A phenylalanine on a strand of our target, a cold shock domain-containing protein from Bradyrhizobium, anchors the site we will look at. Other aromatic rings and several charged side chains surround it. Our binder is a nanobody.

The target sequence: MNGGKLRFYDETRGFGFIKCDDGTGDEFVHATAFQRSEIKPAIGLRLSFERAELPDGRTRAVKLRLEIA

The starting nanobody: QVQLVESGGGLVQAGGSLRLACIASGRTSSLFNMAWFRQAPGKEREFVAAIILVIDSTYYGESVKGRFTISRDNAKNTVYLQMNRLKPEDTAVYFCAANKGPGGYFSSESEADFWGQGTQVTVSS

The two are predicted to dock like this:
């Protein structure tokens, strides 16, 4: 399961970074992932997510869910 | 237009340390990532380290993990590569690279929008 904490969000450009719990670093997330998941981005949110592969091999977070303790 | 200028290269004994700097000028507000690559004679260019500027998030190639550190100063236009415990195998021309637009870590030379001229690092035994 991919989980992490939203640690940066740029409202103007529509992107952010999730610090991953598994120690792999920061995962890129686009504003549309928040829109489709009906989650308002806020720094500090704990999220679970899936990784989607881009054609060049990079990934981004999709299908976000609020993490329930 | 962005210009990248490397400095700090030179000759150093094995086991020693060296600090490279990359100074960016021009339309630097558009830069999202900066990275270091290196190329030894007769070899393909190799990823060394990268930083996502907006969050100071860093990523390293396996051959340099634990020995090299990428960082930036608070003046925002300079990225450094601190190279410790240098080995003869680290001998190469070191290139600074940068790209625009948001995204994850930049670890492929095909993702670079701008390149510096390179600075020679030579590690003697």
């Amino acid at each position: 399961m991919n989980g992490g904490k939203l640690r940066f969000y740029d409202e103007t450009r529509g992107f952010g970074f999730i610090k991953c719990d598994d120690g792999t670093g920061d995962e890129f997330v686009h504003a549309t992932a928040f829109q489709r998941s009906e989650i308002k981005p806020a720094i500090g949110l704990r999220l679970s997510f899936e990784r989607a592969e881009l054609p060049d091999g990079r990934t981004r977070a999709v299908k976000l869910r609020l993490e329930i303790a | 237009q962005v210009q990248l200028v490397e400095s700090g290269g030179g000759l150093v004994q094995a086991g020693g340390s060296l600090r490279l700097a990359c100074i960016a000028s021009g339309r630097t507000s558009s830069l999202f990532n900066m990275a270091w690559f290196r190329q030894a004679p007769g070899k393909e260019r190799e990823f060394v380290a990268a930083i996502i500027l907006v969050i100071d998030s860093t990523y390293y190639g396996e051959s340099v993990k634990g020995r090299f550190t990428i960082s930036r100063d608070n003046a925002k236009n300079t990225v450094y590569l601190q190279m410790n415990r240098l080995k003869p195998e680290d001998t190469a021309v070191y290139f600074c690279a940068a790209n625009k637009g948001p995204g994850g870590y930049f670890s492929s030379e095909s993702e670079a929008d701008f390149w510096g001229q390179g600075t020679q690092v030579t590690v003697s035994s």

Every structure and outcome here is a computed prediction, untested by experiment. Numbering runs sequentially along each chain and follows no antibody scheme.

That phenylalanine is Phe17, and the target's Phe8, Phe15 and Phe28 keep it company. The nanobody meets these rings with CDR1, CDR2 and CDR3. CDR2 also reaches the target's Arg7 and Asp26, and CDR3 its Asp56 and Arg58. Each mutant is built on the best design so far, the incumbent, and compared with it.

## Mutant 1: S57D and G101S

With S57D and G101S, the design ranks far lower. The binder's Ser57, in CDR2, hydrogen-bonds to the target's Asp26, while its Gly101, in CDR3, has no lasting contact. The mutant cannot be placed reliably. Putting one carboxylate beside another is a plausible cause, though the replacements are not tested separately.

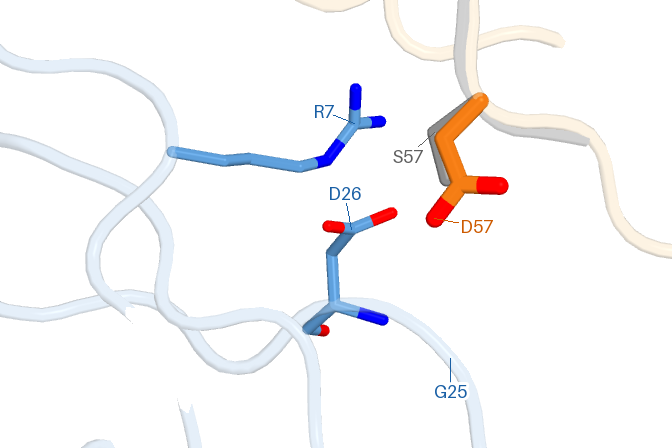
S57D laid onto the earlier pose near Arg7, Gly25 and Asp26, with the old side chain gray, the new one orange and target residues blue. Here and below, any dashes link polar atoms that lie close in one sampled model; the description keeps to bonds found in a majority of the models.

## Mutant 2: I55F and G103W

The pair I55F and G103W ranks far lower. The binder's Ile55 nestles among the target's Arg7, Phe8, Phe17 and Asp26, and CDR3's Gly103 grazes the target's Phe17, Phe28 and Arg58. No dependable pose emerges. Both replacements add large rings, which may disturb the existing fit.

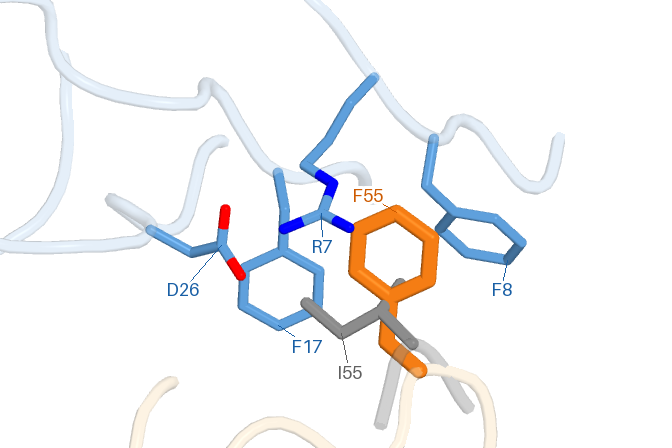
I55F with the target's Arg7, Phe8, Phe17 and Asp26.

## Mutant 3: I52Y and G103R

Combining I52Y with G103R sends the design far down the ranking. In the incumbent, CDR2's Ile52 rests against the target's Phe17. The mutant's position is uncertain, so we can only infer: tyrosine may crowd that ring, or the new arginine may repel the target's Arg58.

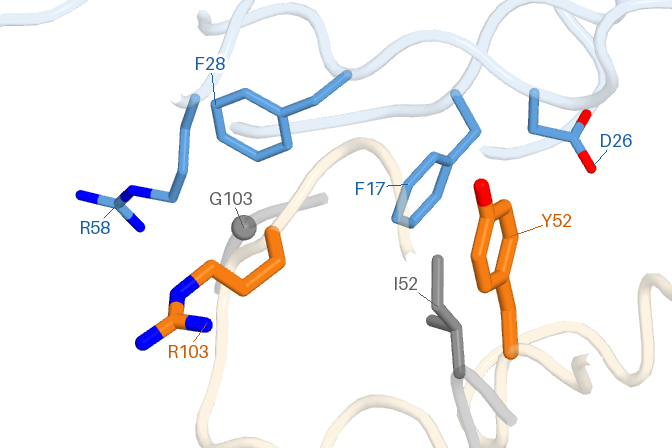
G103R and I52Y with the target's Phe17, Asp26, Phe28 and Arg58.

## Mutant 4: I55S and S57T

Next come I55S and S57T, which rank far lower. Serine gives up the hydrocarbon that the binder's Ile55 lays against the target's Phe8 and Phe17. Threonine keeps the hydroxyl that serves the target's Asp26 but adds a methyl branch. Lost packing seems the likelier trouble, though there is no trustworthy pose to check.

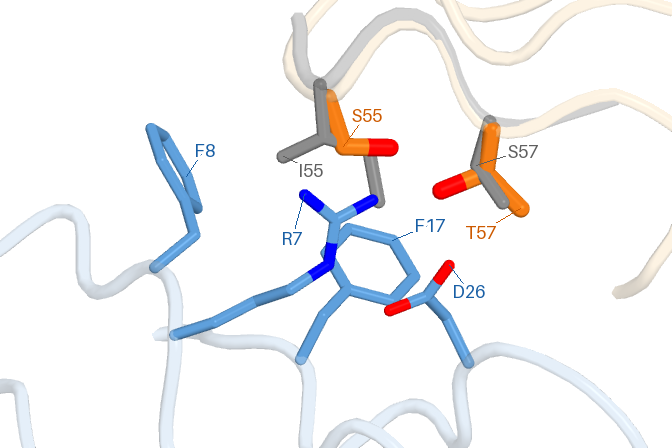
I55S and S57T laid onto the earlier pose, by the target's Arg7, Phe8, Phe17 and Asp26.

## Mutant 5: S57Q and E111Y

A mutant carrying S57Q and E111Y ranks far lower. CDR3's Glu111 forms a salt bridge with the target's Arg58, while lying close to the like charge of the target's Asp56. Tyrosine removes both attraction and repulsion, and glutamine may overreach the short hydrogen bond made by the binder's Ser57. The predicted arrangement is too unsure to decide between them.

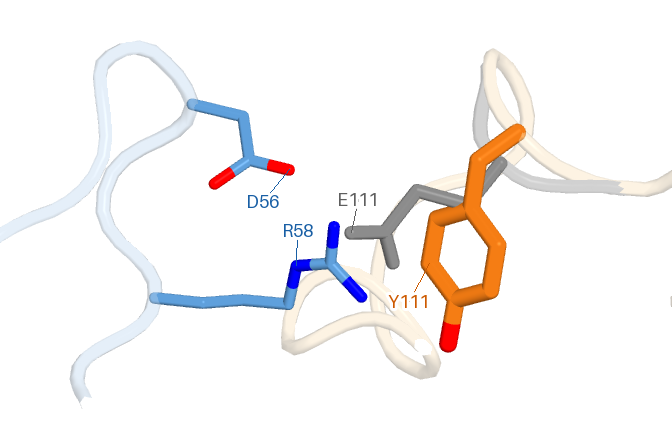
E111Y laid onto the earlier pose, by the target's Asp56 and Arg58.

## Mutant 6: S110D and E111D

S110D with E111D ranks far below the incumbent. The binder's Ser110 has no regular target partner. Shortening its neighbour Glu111 may pull the carboxylate away from the target's Arg58, while the extra acid could repel the target's Asp56. The complex does not settle into a reliable geometry.

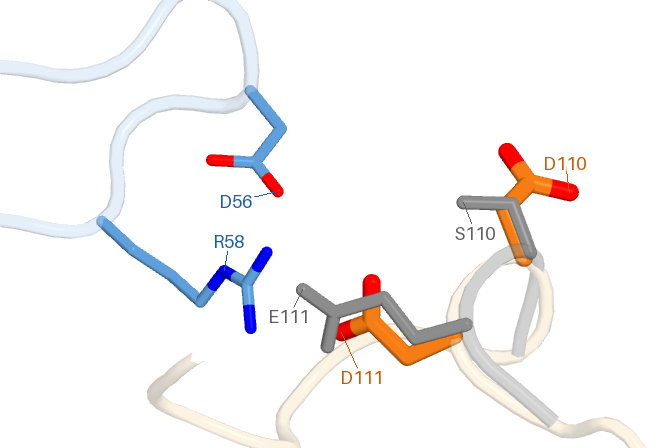
E111D and S110D laid onto the earlier pose, by the target's Asp56 and Arg58.

## Mutant 7: F32Y and P102A

Introducing F32Y and P102A lowers the rank. CDR1's Phe32 lies against the target's Phe15 and Phe17, and CDR3's Pro102 against the target's Phe15 and Phe28. Tyrosine brings a hydroxyl to this nonpolar patch, and alanine gives up proline's ring and rigidity. Either could explain why the mutant's placement becomes doubtful.

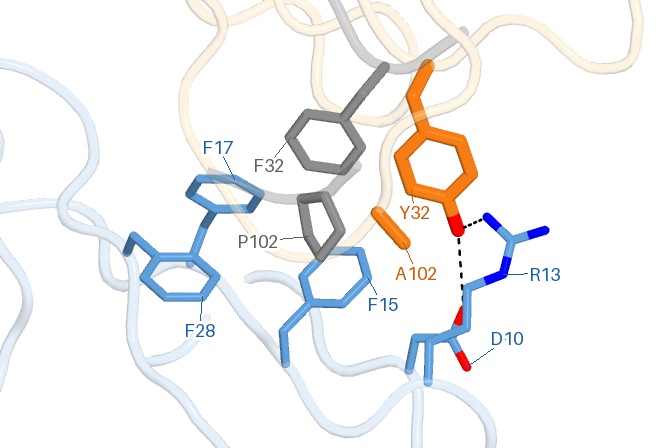
F32Y and P102A with the target's Asp10, Arg13, Phe15, Phe17 and Phe28.

## Mutant 8: S108R and E111Q

With S108R and E111Q, the design ranks higher and becomes the incumbent. The binder's Ser108 has no stable contact, whereas arginine there brushes the target's Asp56 and Gly57. The binder's Gln111 gives up the salt bridge to the target's Arg58 and hydrogen-bonds to the Asp56 backbone instead. Both replacements make CDR3 less negative beside that acid, which may outweigh the lost bridge.

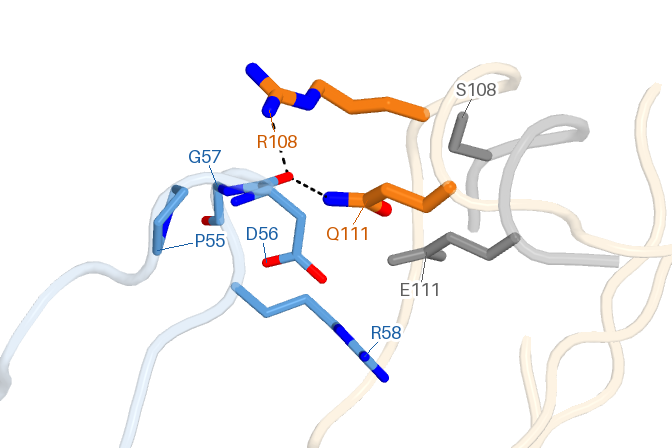
E111Q and S108R with the target's Pro55, Asp56, Gly57 and Arg58.

## Mutant 9: I55E and G104L

I55E and G104L together rank far lower, with no credible pose. Glutamate puts a charge where the binder's Ile55 meets the target's rings and acidic Asp26. CDR3's Gly104 hydrogen-bonds through its backbone to the target's Arg58, and leucine may restrict the loop shape that allows this.

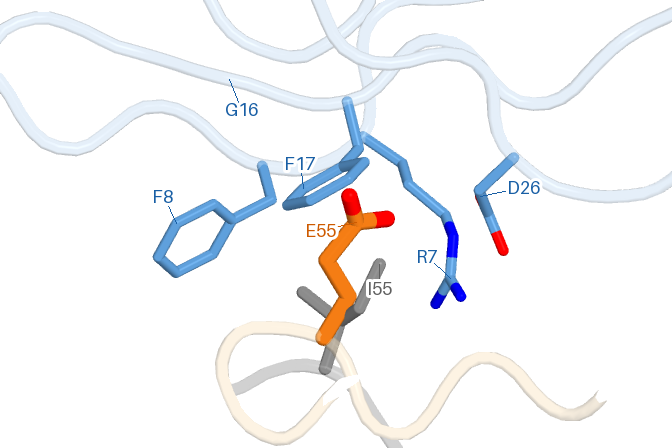
I55E laid onto the earlier pose, by the target's Arg7, Phe8, Gly16, Phe17 and Asp26.

## Mutant 10: F32W and Q111H

The replacements F32W and Q111H rank lower. The binder's Trp32 keeps the target's Phe15 and Phe17 and reaches Phe28 too. Its His111 retains the bond to the target's Asp56 backbone and leans on Asp56 and Arg58. However, the binder's Ile55 loses the target's Arg7, Pro102 loses Phe15, and Gly104 loses its bond to Arg58. The bigger rings appear to gain contacts at their neighbours' expense.

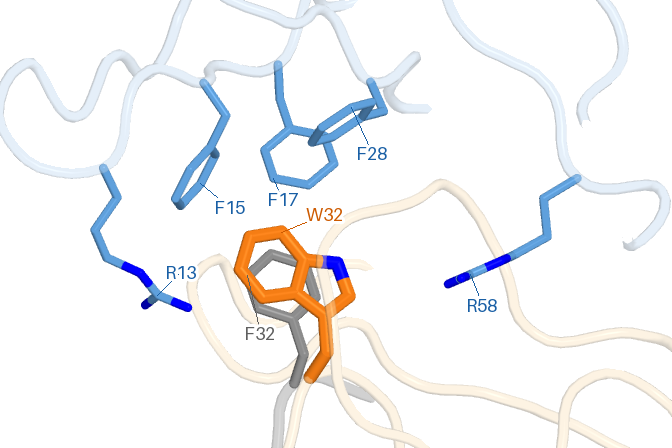
F32W with the target's Arg13, Phe15, Phe17, Phe28 and Arg58.

## Mutant 11: P102L and G104I

Making P102L and G104I drops the rank a long way. Leucine is still hydrophobic enough for the target's Phe15 and Phe28, but CDR3 loses both a rigid proline and a flexible glycine. An altered loop shape could explain why no convincing complex is predicted.

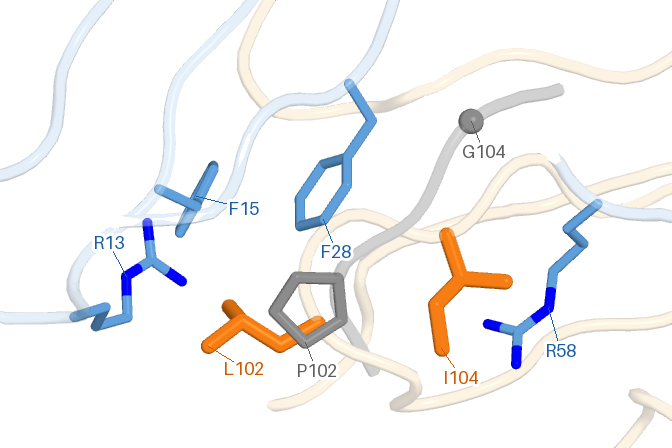
P102L and G104I with the target's Arg13, Phe15, Phe28 and Arg58.

## Mutant 12: G103Y and R108S

G103Y, paired with the reversion R108S, ranks lower. The binder's Tyr103 only skims the target's Phe28, Arg58 and Arg60, and its Gly104 loses the backbone bond to Arg58. Serine at binder position 108 gives up the light contact with the target's Asp56 and Gly57. The added ring seems to return too little for these losses.

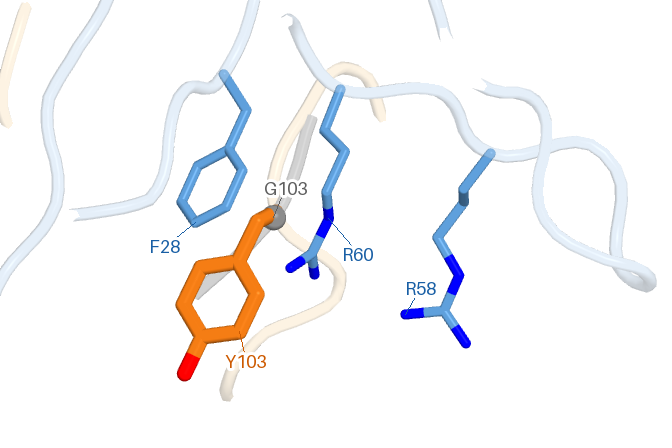
G103Y with the target's Phe28, Arg58 and Arg60.

## Mutant 13: F32E and G104E

With F32E and G104E, the mutant ranks far lower and cannot be positioned with confidence. One glutamate replaces the ring that covers the target's Phe15 and Phe17, probably a poor home for a charge. The other could in principle attract the target's Arg58, but replaces the glycine already bonded to it.

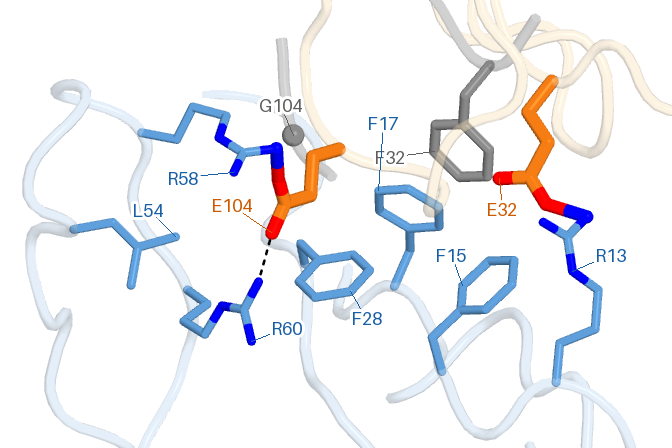
G104E and F32E with the target's Arg13, Phe15, Phe17, Phe28, Leu54, Arg58 and Arg60.

## Mutant 14: N99D and G101K

N99D and G101K rank higher, and both are carried forward. CDR3's Asn99 hardly reaches the target's Arg58, but aspartate forms a salt bridge with it. The new Lys101 puts a like charge near that same arginine, so the bridge is the more plausible benefit, though it is not isolated. Elsewhere, the binder's Ser57 gains a hydrogen bond to the target's Arg7, and the binder's Tyr59 takes over from Tyr105 in bonding to the target's Asp26 backbone.

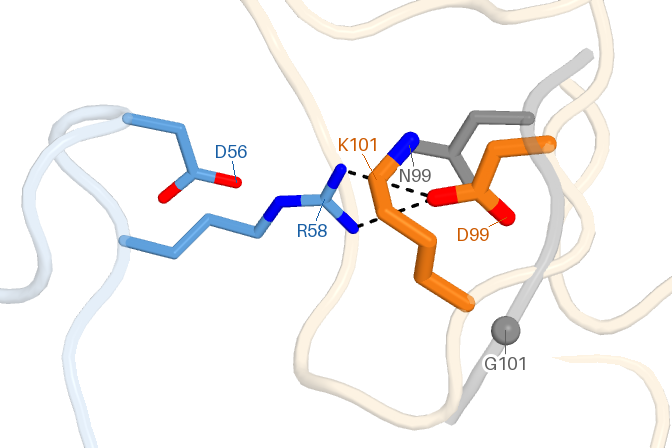
N99D and G101K with the target's Asp56 and Arg58.

## Mutant 15: S57Y and P102V

The combination of S57Y and P102V ranks far lower. The binder's Ser57 now bonds to the target's Arg7 and Asp26, and tyrosine would carry its hydroxyl much farther out. Valine lacks the ring that the binder's Pro102 sets against the target's Phe15 and Phe28. With the pose unresolved, either remains a suspect.

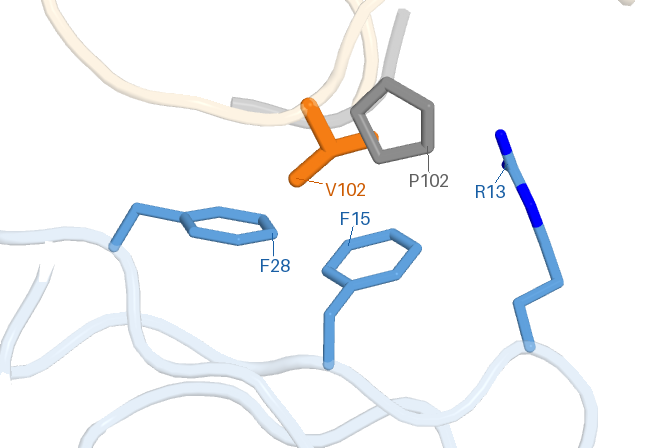
P102V laid onto the earlier pose, by the target's Arg13, Phe15 and Phe28.

## Mutant 16: V54I and F106M

V54I with F106M ranks far higher, giving a new incumbent. CDR2's Ile54 lies against the target's Phe8, as valine does, and CDR3's Met106 is as marginal to the target's Arg58 as phenylalanine. The binder's Tyr105 settles against the target's Gly25 and regains the Asp26 backbone bond from Tyr59, while the binder's Ser57 loses its bond to the target's Arg7. A subtly better fit is possible, but the contacts do not explain so large a gain.

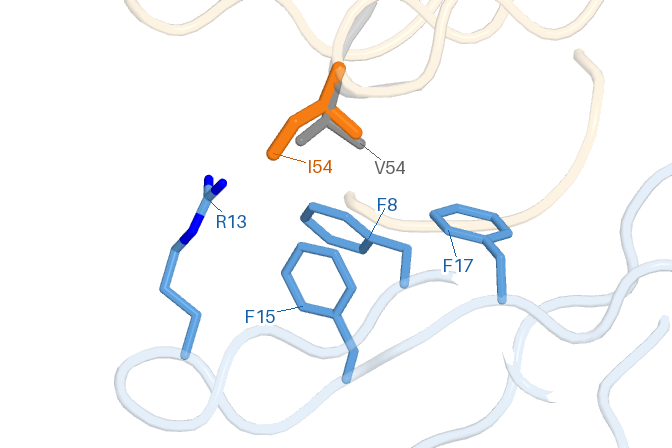
V54I with the target's Phe8, Arg13, Phe15 and Phe17.

## Mutant 17: S57N and G103F

Adding S57N and G103F leaves the design ranked far lower. The binder's Asn57 bonds to the target's Arg7 and Asp26. Its Phe103 presses against the target's Phe28, Leu54 and Arg58, with a backbone bond to the last. Yet the binder's Tyr105 loses the target's Gly25 and Asp26, and its Ile55 loses Arg7. The new contacts may come at the cost of a better overall fit.

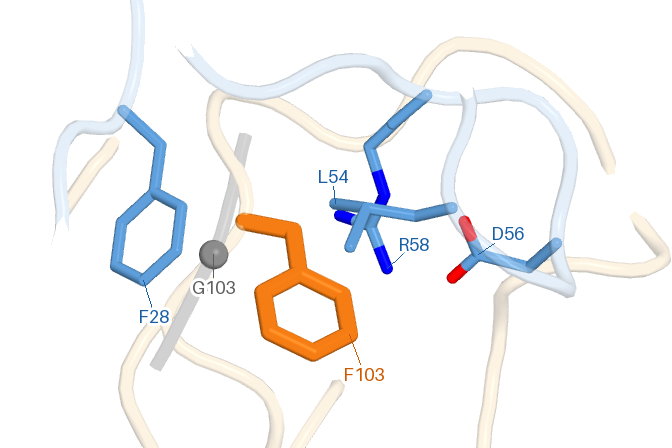
G103F with the target's Phe28, Leu54, Asp56 and Arg58.

## Mutant 18: F32I and D99V

F32I and D99V rank far lower. The binder's Ile32 loses the target's Phe17 and only glances off Arg13 and Phe15, while its Val99 cannot form the salt bridge to the target's Arg58. The binder's Ile54 picks up the target's Phe15 and Phe17, but Tyr105 loses its contacts. Both aromatic packing and charge pairing are given up, and either could account for the fall.

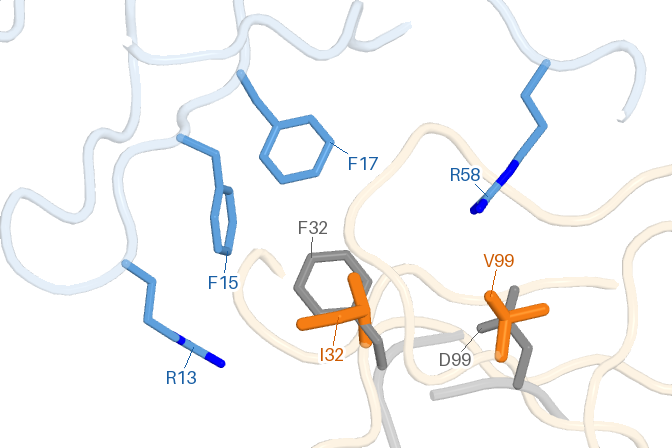
F32I and D99V with the target's Arg13, Phe15, Phe17 and Arg58.

## What the predictions favor

The best design is mutant 16, which carries V54I, N99D, G101K, F106M, S108R and E111Q. It ranks far higher than the start, and its interface is predicted with confidence.

The final nanobody: QVQLVESGGGLVQAGGSLRLACIASGRTSSLFNMAWFRQAPGKEREFVAAIILIIDSTYYGESVKGRFTISRDNAKNTVYLQMNRLKPEDTAVYFCAADKKPGGYMSRESQADFWGQGTQVTVSS

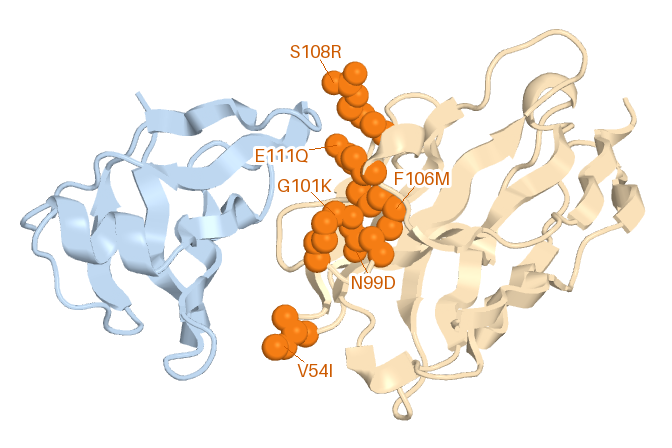
The whole final complex, with the target pale blue, the binder pale orange and side chains that differ from the start as orange spheres.

Replacements come in pairs throughout, so advice on single positions is inference. Over the target's phenylalanines, the predictions favor closely fitted nonpolar side chains: the binder's Phe32, Ile52, Ile54, Ile55 and Pro102. Near the target's Asp26, they favor the binder's small Ser57, with Tyr105 bonding to the target backbone. For the target's Arg58, they favor an acid at binder position 99 and a backbone bond from Gly104. Beside the target's Asp56 and Gly57, they favor the binder's neutral Gln111 together with Arg108.

They disfavor charge or added polarity on the aromatic patch, extra acid near the target's Asp26 or Asp56, and bulk in place of the binder's Gly103 or Gly104. Above all, they favor keeping the existing fit, since a larger side chain can gain contacts while the design still ranks lower.